Mutating a minibinder against N-alpha-acetyltransferase 20

A phenylalanine on a helix of N-alpha-acetyltransferase 20 sits at the centre of this binding site, with side chains from all three helices of a 65-residue minibinder gathered around it. Every structure and binding effect described here is computed, not measured.

Target sequence: MTTLRPFNCDDLFKFNNVNLDTLTETYAIPFYMQYLAHWPEYFQVAESPTGEIMGYIMGKSEGQPDSWHGHVTALTVAPEYRRLGVAGVLMNWLEEISEKKDAWFVDLYVRVSNTVAISMYKSLGYTVYRTVLEYYSGDPDEDAYDMRKALSRDVEKKSIVPLEHPVRLDDCD

Starting binder sequence: QSEKERLLEQMIEAARQFQERLRAGGGADADELIEEFMREMEEFLKQFENGDDFNEFLYNYFFKR

A model of the two together, with the target as the first chain:
């Protein structure tokens, strides 16, 4: 059985069967610490019955009052625990917190080449809202889809009407 | 190796203290607390050649002790 619990700071050190790189940059650790400090209610770990970390989710709430939304900053599920619905459980938690905060929608960014993740998000009710050109740095750079799911506050689903044209990262709000 | 384990245990305790202090202060001094923790973390990470070295160390510490 999968159990959700709050992320604890010492989870940064445990052997990680998820795709979390705890060493690549000092910037990465302060990034996680900022989320733990400011949006702990979003920051959840999925745990196996034996206490192994199966995955985690990080997010925040942000935006102006008429665009107030939840944002999925990171969602990671360890390869050996995939196809068990763990991603759906973690996403549902973030969506429920966002509902409690009176958000209009939840959004996220995903590599346009990541067809598995895109299909998973679509099955959870997300749709492509826009393309953000060269959002992911690399050789070459890669575009992202900005995917959205309207929450119950958005009765008319205005928040997810797709934009007609891609945007560049420096033109995003 | 024994020194790295001692430093890791110090970092785990520092992480727990960070969370306790954050809760006690209601988040008012979060940036200061993060800066303090990161100074210790940066010194700890210098013990490792790269990310693979650190990940191997963590695996051995938690699963092969």
């Amino acid at each position: 059985m999968t159990t959700l619990r709050p992320f604890n700071c010492d989870d940064l050190f445990k052997f990680n069967n998820v795709n979390l790189d705890t060493l690549t940059e000092t910037y990465a650790i302060p990034f996680y610490m900022q989320y733990l400090a400011h949006w702990p209610e979003y920051f959840q770990v999925a745990e196996s019955p034996t206490g192994e970390i199966m995955g985690y989710i990080m997010g925040k709430s942000e935006g102006q009052p008429d665009s107030w939304h939840g944002h999925v900053t990171a969602l990671t599920v360890a390869p050996e625990y995939r196809r068990l619905g763990v991603a759906g459980v973690l996403m549902n938690w973030l969506e429920e917190i966002s509902e409690k905060k009176d958000a209009w929608f939840v959004d996220l960014y995903v590599r346009v080449s990541n067809t598995v993740a895109i299909s998973m998000y679509k099955s959870l009710g997300y749709t492509v809202y826009r393309t953000v050109l060269e959002y992911y740095s690399g050789d070459p750079d890669e575009d992202a889809y900005d995917m959205r799911k309207a929450l119950s506050r958005d009765v008319e689903k205005k928040s997810i009407v797709p934009l007609e044209h891609p945007v560049r990262l420096d033109d995003c709000d | 190796q024994s020194e790295k384990e001692r430093l890791l245990e110090q970092m785990i305790e520092a992480a727990r203290q960070f969370q306790e202090r954050l809760r006690a202060g209601g988040g008012a001094d979060a940036d200061e607390l993060i800066e303090e923790f990161m100074r210790e973390m940066e010194e700890f990470l210098k013990q490792f050649e790269n990310g693979d070295d650190f990940n191997e160390f963590l695996y051995n510490y938690f699963f092969k002790r």

At the start, the target's Phe13 is covered by binder residues Leu8, Met11 and Ile12 from helix 1, Met41 from helix 2, and Leu58 and Phe62 from helix 3. Nearby, the binder's Phe18, Ile34, Phe37 and Met38 lie over a hydrophobic patch formed by the target's Ile29, Pro30 and Met33. Each step mutates the parent sequence, meaning the best design so far, and only a predicted improvement is carried forward.

In step 1, G51P is predicted to leave binding to the target about the same. The binder's Gly51, in helix 3, only grazes the target's Leu23, and proline makes no lasting contact, so there is little interface here to gain or lose. The parent sequence keeps its glycine.

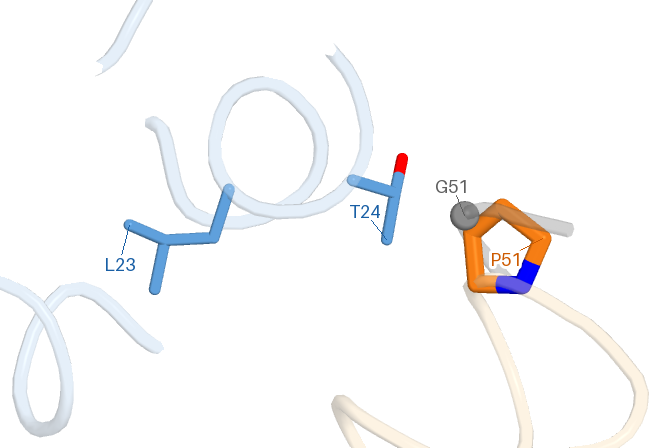
G51P beside the target's Leu23 and Thr24, with the old side chain in gray, the new one in orange and target residues in blue. Here and below, any dashes link polar atoms that lie close in one sampled model; a bond that most other predictions lack is treated as absent in the text.

With G27A, in step 2, the binder is expected to outbind the parent sequence. Gly27, in binder helix 2, has no regular partner, whereas alanine rests against the target's His38. The added methyl group probably fills a small gap and may also steady the helix. G27A is carried forward.

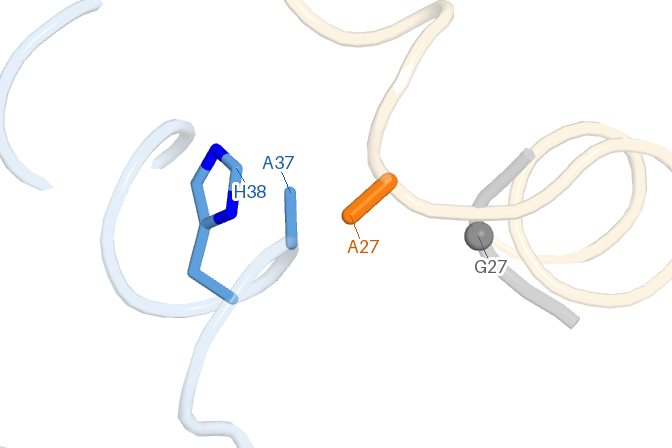
G27A with the target's Ala37 and His38.

Compared with the parent sequence, the step 3 binder carrying F62Y shows a loss of predicted affinity. Both rings lie against the target's Phe13 and Lys14, so the contacts do not explain why the extra hydroxyl has a cost. The binder keeps Phe62.

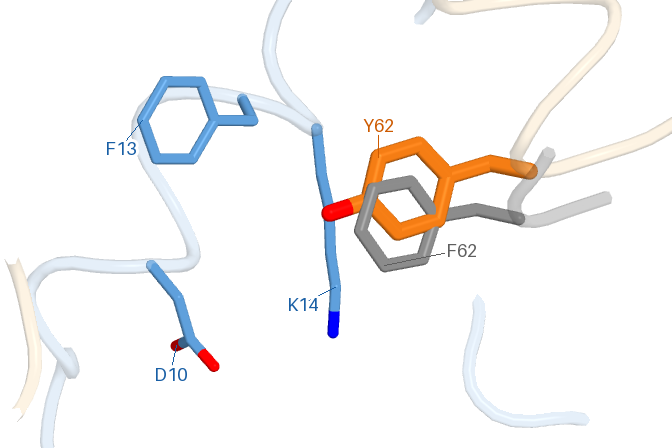
F62Y with the target's Asp10, Phe13 and Lys14.

Step 4 combines R16Y, F18W and A27Q, which together weaken predicted binding. At binder position 16, a salt bridge to the target's Asp10 gives way to a hydrogen bond with it and packing against Cys9 and Asp10. Tryptophan at 18 keeps the target's Met33 but trades Cys9 for Leu36. Glutamine at 27 still meets the target's His38, and also touches Ala37 and hydrogen bonds to its backbone.

Elsewhere, the binder's Gln19 loses its contact with target Asn8 and its hydrogen bond to the Cys9 backbone, and the binder's Met38 leaves target Thr26. The new contacts may not repay those lost, though no one mutation can be blamed. None is kept.

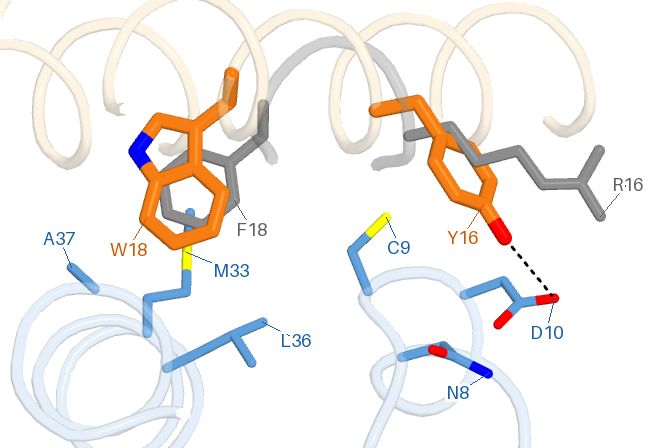
F18W and R16Y with the target's Asn8, Cys9, Asp10, Met33, Leu36 and Ala37.

With M41K, in step 5, the binder is expected to fall far short of the parent sequence. The binder's Met41 lies against the target's Phe13 and Ile29, and with lysine there the complex cannot be modelled reliably. Placing a charge between these hydrophobic side chains is a likely cause. Methionine stays.

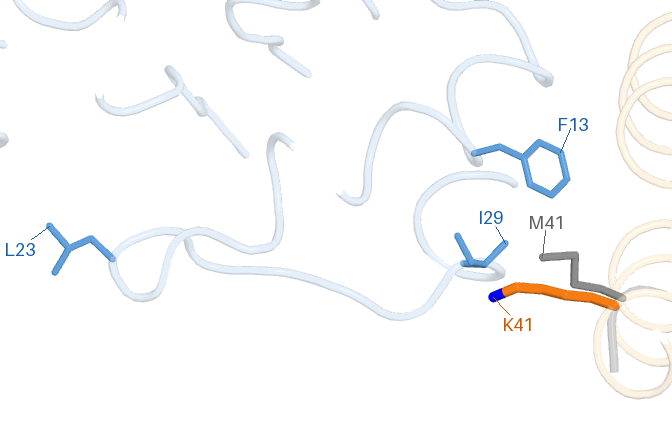
M41K with the target's Phe13, Leu23 and Ile29.

In step 6, the binder carrying F54L shows a gain in predicted affinity over the parent sequence. Leucine, in helix 3, meets the target's Leu23 as phenylalanine does. The binder's Ala15 now also reaches target Asp10, while its Met38 loses target Thr26. Leucine's shape may let the helices settle more comfortably on the site. F54L is carried forward.

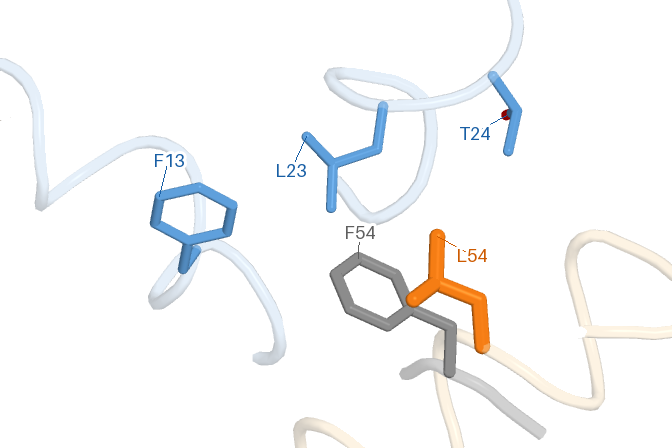
F54L with the target's Phe13, Leu23 and Thr24.

Step 7 repeats F62Y on the new parent sequence, where it leaves predicted binding essentially unchanged. Either ring again contacts the target's Phe13 and Lys14. The contrast with step 3 suggests that the hydroxyl's effect depends on the rest of helix 3, which now has leucine at 54. The mutation is not taken up here.

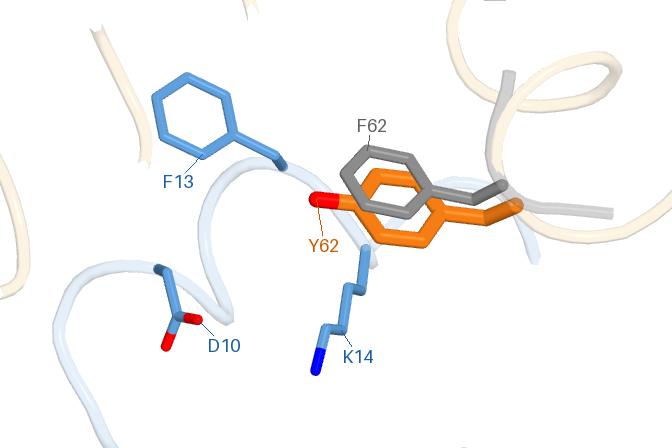
F62Y with Asp10, Phe13 and Lys14 of the target.

With M11I, M38W and F63H together, the step 8 binder is predicted to underperform the parent sequence by a wide margin. Beforehand, the binder's Met11 covers target Phe13, its Met38 covers target Ile29 and Pro30, and its Phe63 skims target Lys14 and Asn16. The variant has no dependable bound structure. Tryptophan may be too bulky, or isoleucine too short, but the effects cannot be separated. All three are dropped.

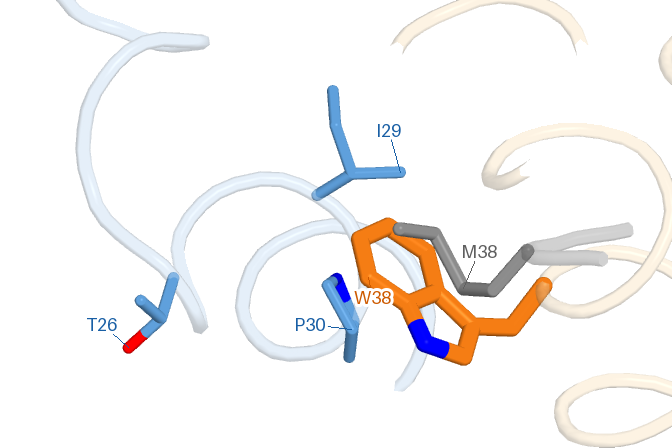
M38W with the target's Thr26, Ile29 and Pro30.

In step 9, the binder carrying M41L shows a large loss of computed affinity. Leucine keeps methionine's contact with the target's Phe13 but misses Ile29, and a new contact between binder Phe63 and target Leu20 does not compensate. Together with M41K, this suggests that the position needs both reach and a nonpolar side chain. The binder retains Met41.

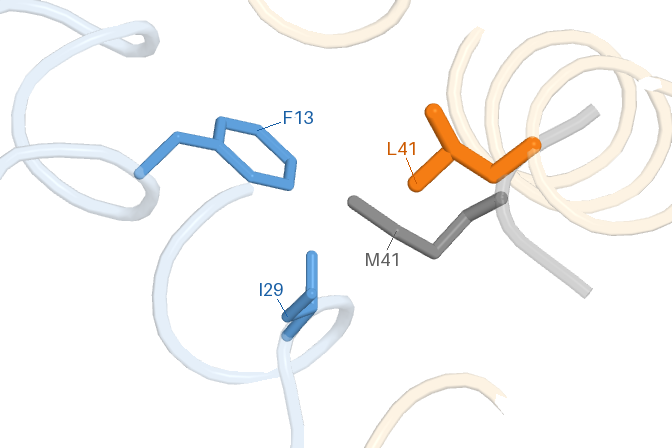
M41L with the target's Phe13 and Ile29.

L54I, in step 10, greatly weakens predicted binding. Isoleucine loses leucine's hold on the target's Leu23, and the binder shifts. Its Met41 comes away from target Phe13 and Ile29, and its Ala15 from target Asp10. Binder Gln19 gains a hydrogen bond to target Asn8, and binder Arg16 presses against target Asp10 but also nears the like charge of Lys14. Branching next to the backbone probably fits poorly here, even at the same side-chain size. Leucine stays.

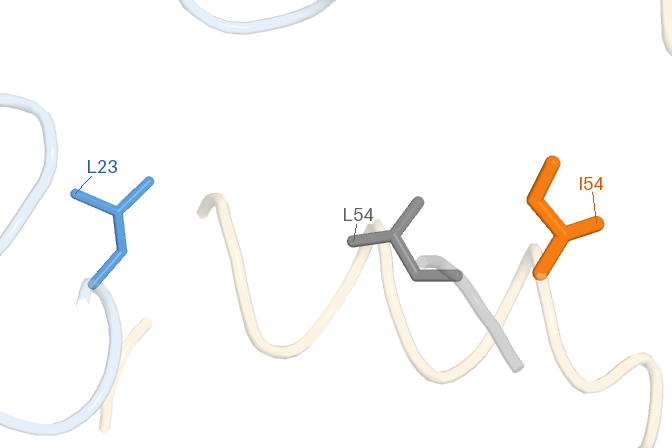
L54I with the target's Leu23.

With A30M, in step 11, the binder is expected to bind far more weakly than the parent sequence. Ala30, in binder helix 2, sits just within reach of the target's Gln34, Ala37 and His38. With methionine the binder's placement becomes uncertain, plausibly because a long side chain has no room there. The mutation is discarded.

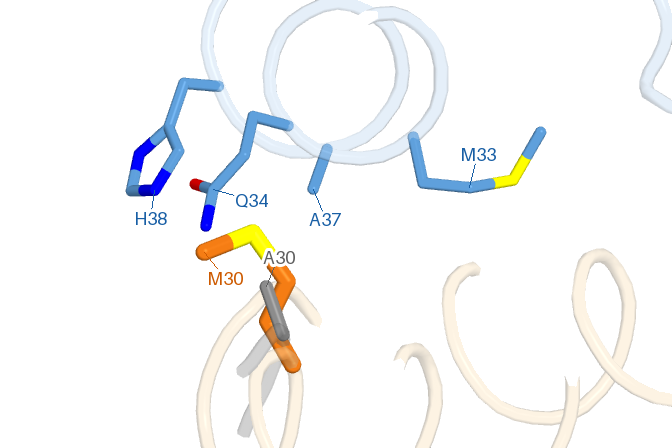
A30M with the target's Met33, Gln34, Ala37 and His38.

Against the parent sequence, the step 12 binder carrying I34Q shows a steep drop in predicted affinity. The binder's Ile34 nestles among the target's Pro30, Met33 and Gln34, while the variant yields no trustworthy complex. An amide in this largely nonpolar spot would probably give up water without finding enough hydrogen-bond partners. Isoleucine is retained.

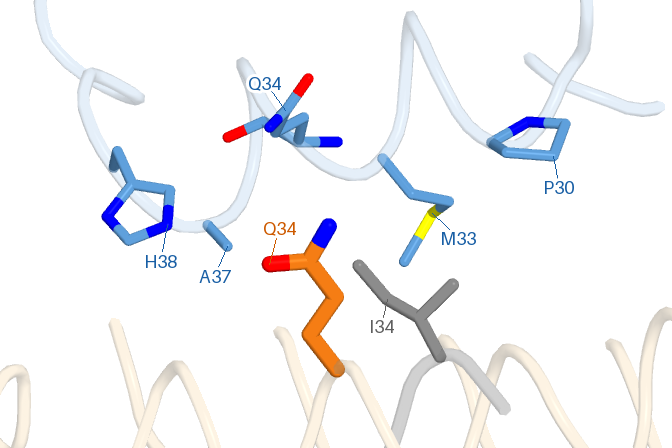
I34Q with the target's Pro30, Met33, Gln34, Ala37 and His38.

Step 13 brings G51A, N55R and F62Y, which together strengthen predicted binding. Alanine at binder position 51 loses glycine's faint touch on the target's Thr24. Asparagine at 55 only brushes the target's Asn16 and Leu20, whereas arginine lies against Asn16 and hydrogen bonds to it through the binder's backbone. Tyrosine at 62 keeps the target's Phe13 and Lys14.

Since F62Y alone is neutral on this parent sequence, the gain may come from the arginine's contacts, from alanine stabilizing helix 3, or from the combination. All three are carried forward.

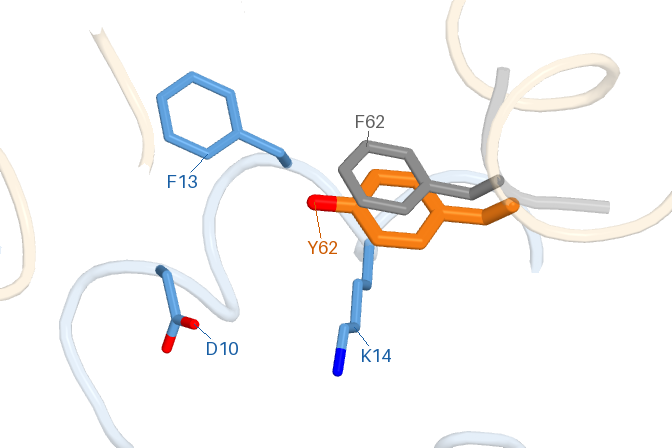
F62Y beside the target's Asp10, Phe13 and Lys14.

With D53E, in step 14, the binder is predicted to track the parent sequence closely. Neither acid at this helix 3 position engages the target consistently, and the charge is the same, which probably accounts for the result. Aspartate stays.

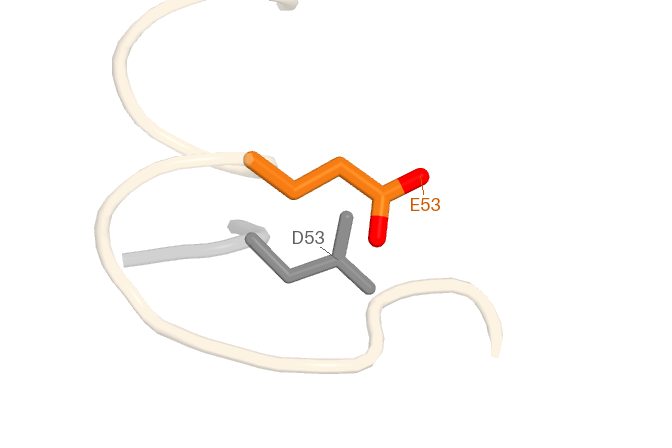
D53E, with no target residue near enough to draw.

In step 15, the binder carrying I34V, R55N and Y59S shows a large loss of predicted affinity. In the parent sequence, Ile34 contacts the target's Pro30, Met33 and Gln34, while the binder's Arg55 engages target Asn16 and its Tyr59 grazes that same residue. No reliable bound arrangement emerges for the variant. All three side chains shrink, so lost packing is plausible, but their shares are unknown. None is kept.

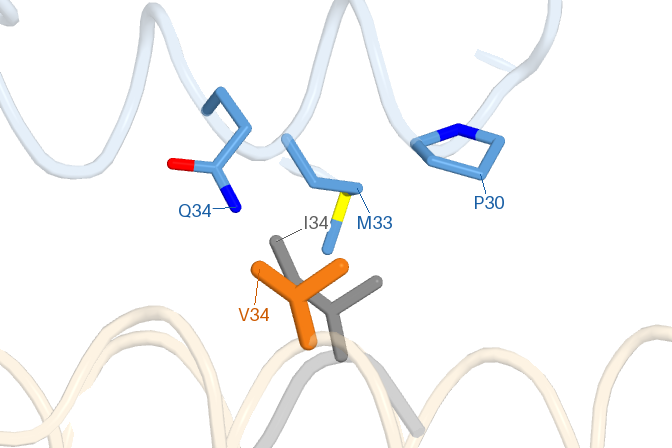
I34V with the target's Pro30, Met33 and Gln34.

E35A, in step 16, leaves modelled binding much as it is. Neither glutamate nor alanine at this helix 2 position has a stable partner on the target. The binder's Arg55 loses its packing against target Asn16 but keeps the hydrogen bond, at no evident cost. The parent sequence stands.

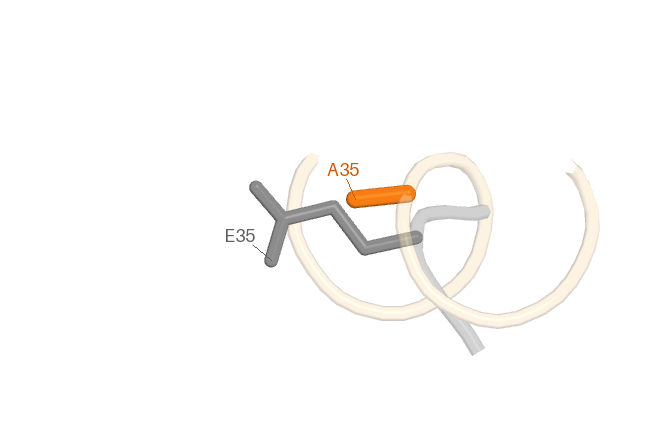
E35A, with no target residue close enough to show.

With L8H, Q10L and D53E, the step 17 binder is expected to underperform the parent sequence. Histidine keeps leucine's contact with the target's Phe13 and adds a hydrogen bond to its backbone, while binder positions 10 and 53 remain off the interface. The binder moves, bringing its Ile12, Ala15 and Arg16 against the target's Lys14, Phe13 and Asp10 respectively, but its Arg55 loses both packing and hydrogen bonding with target Asn16. That loss may outweigh the gains. D53E alone is neutral, which points toward L8H or Q10L without deciding between them. The set is dropped.

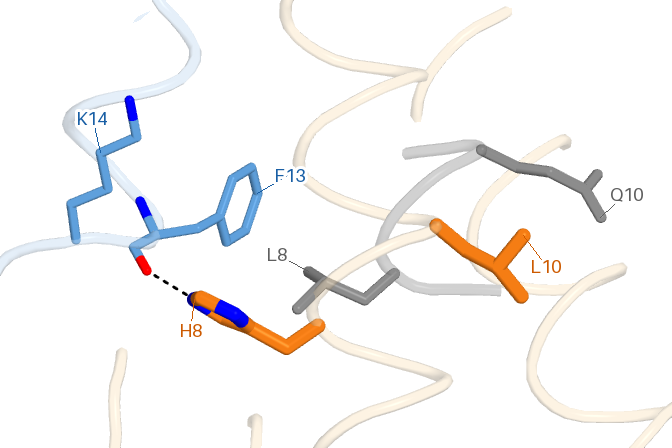
L8H and Q10L with the target's Phe13 and Lys14.

Relative to the parent sequence, the step 18 binder carrying F37Y shows a sharp fall in computed affinity. Both rings contact the target's Met33, but with tyrosine the binder's Ala15 loses target Asp10 and its Arg55 lets go of target Asn16. The hydroxyl may be hard to accommodate in nonpolar surroundings, disturbing packing farther away. Phenylalanine stays.

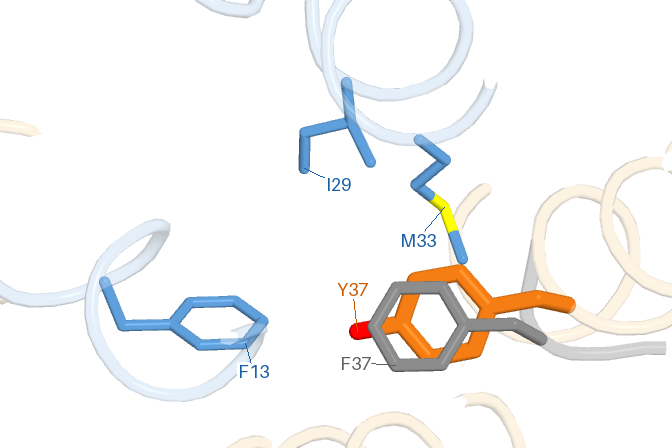
F37Y with the target's Phe13, Ile29 and Met33.

In step 19, Q47H makes no appreciable difference to predicted binding. Neither side chain at this helix 2 position stays in contact with the target, and an added contact between binder Ile12 and target Asp10 brings no clear benefit. The mutation is not kept.

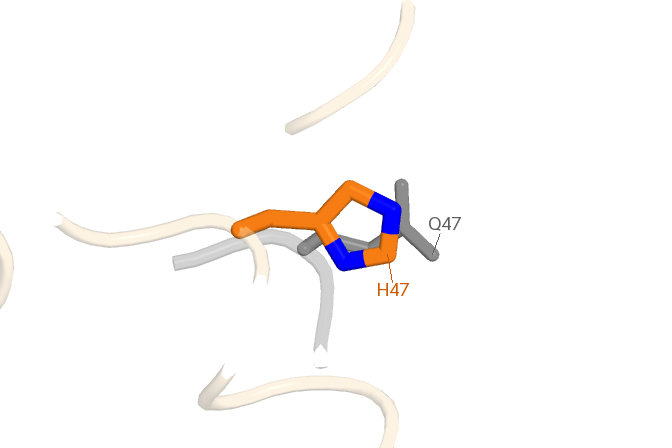
Q47H, with no target residue within drawing distance.

The best design overall is the one from step 13, which carries G27A, G51A, F54L, N55R and F62Y. It is predicted to bind far better than the starting design, and its interface is modelled with confidence.

Final binder sequence: QSEKERLLEQMIEAARQFQERLRAGGAADADELIEEFMREMEEFLKQFENADDLREFLYNYYFKR

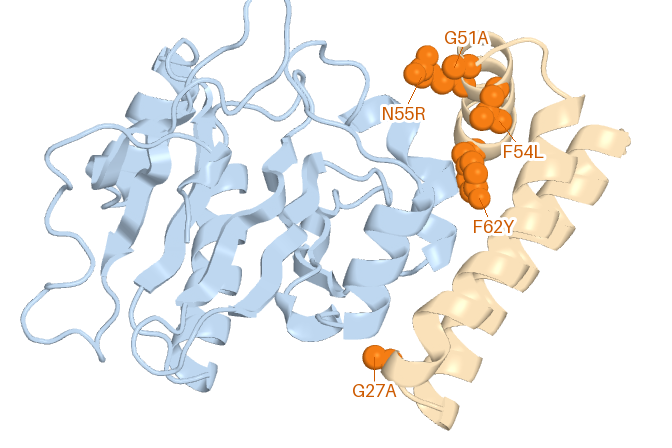
The whole final complex, with the target in pale blue, the binder in pale orange and the side chains that differ from the start as orange spheres.

For this target, the predictions favor closely fitted hydrophobic cover. The binder's Leu8, Met11, Ile12, Met41, Leu58 and an aromatic ring at 62 surround the target's Phe13, while its Phe18, Ile34, Phe37 and Met38 cover the target's Ile29, Pro30 and Met33. Among the side chains tried, binder position 41 does best with long, nonpolar methionine, 34 with isoleucine, 37 with phenylalanine and 54 with leucine, although that leucine has no lasting target contact in the final complex. Alanine suits binder positions 27 and 30, near the target's His38.

Around this core, the favored design pairs binder Arg16 with target Asp10 in a salt bridge. It also has hydrogen bonds from binder Gln19 to the target's Cys9 backbone, from binder Asp31 to target Gln34, and from the backbone of binder Arg55 to target Asn16.

The predictions argue against charged or polar groups at binder positions 34, 37 and 41, against bulk at 30, and against assuming that swaps such as M41L or L54I are harmless. The single mutations tried at 35, 47 and 53, which lack steady contact with the target, leave predicted binding about where it is.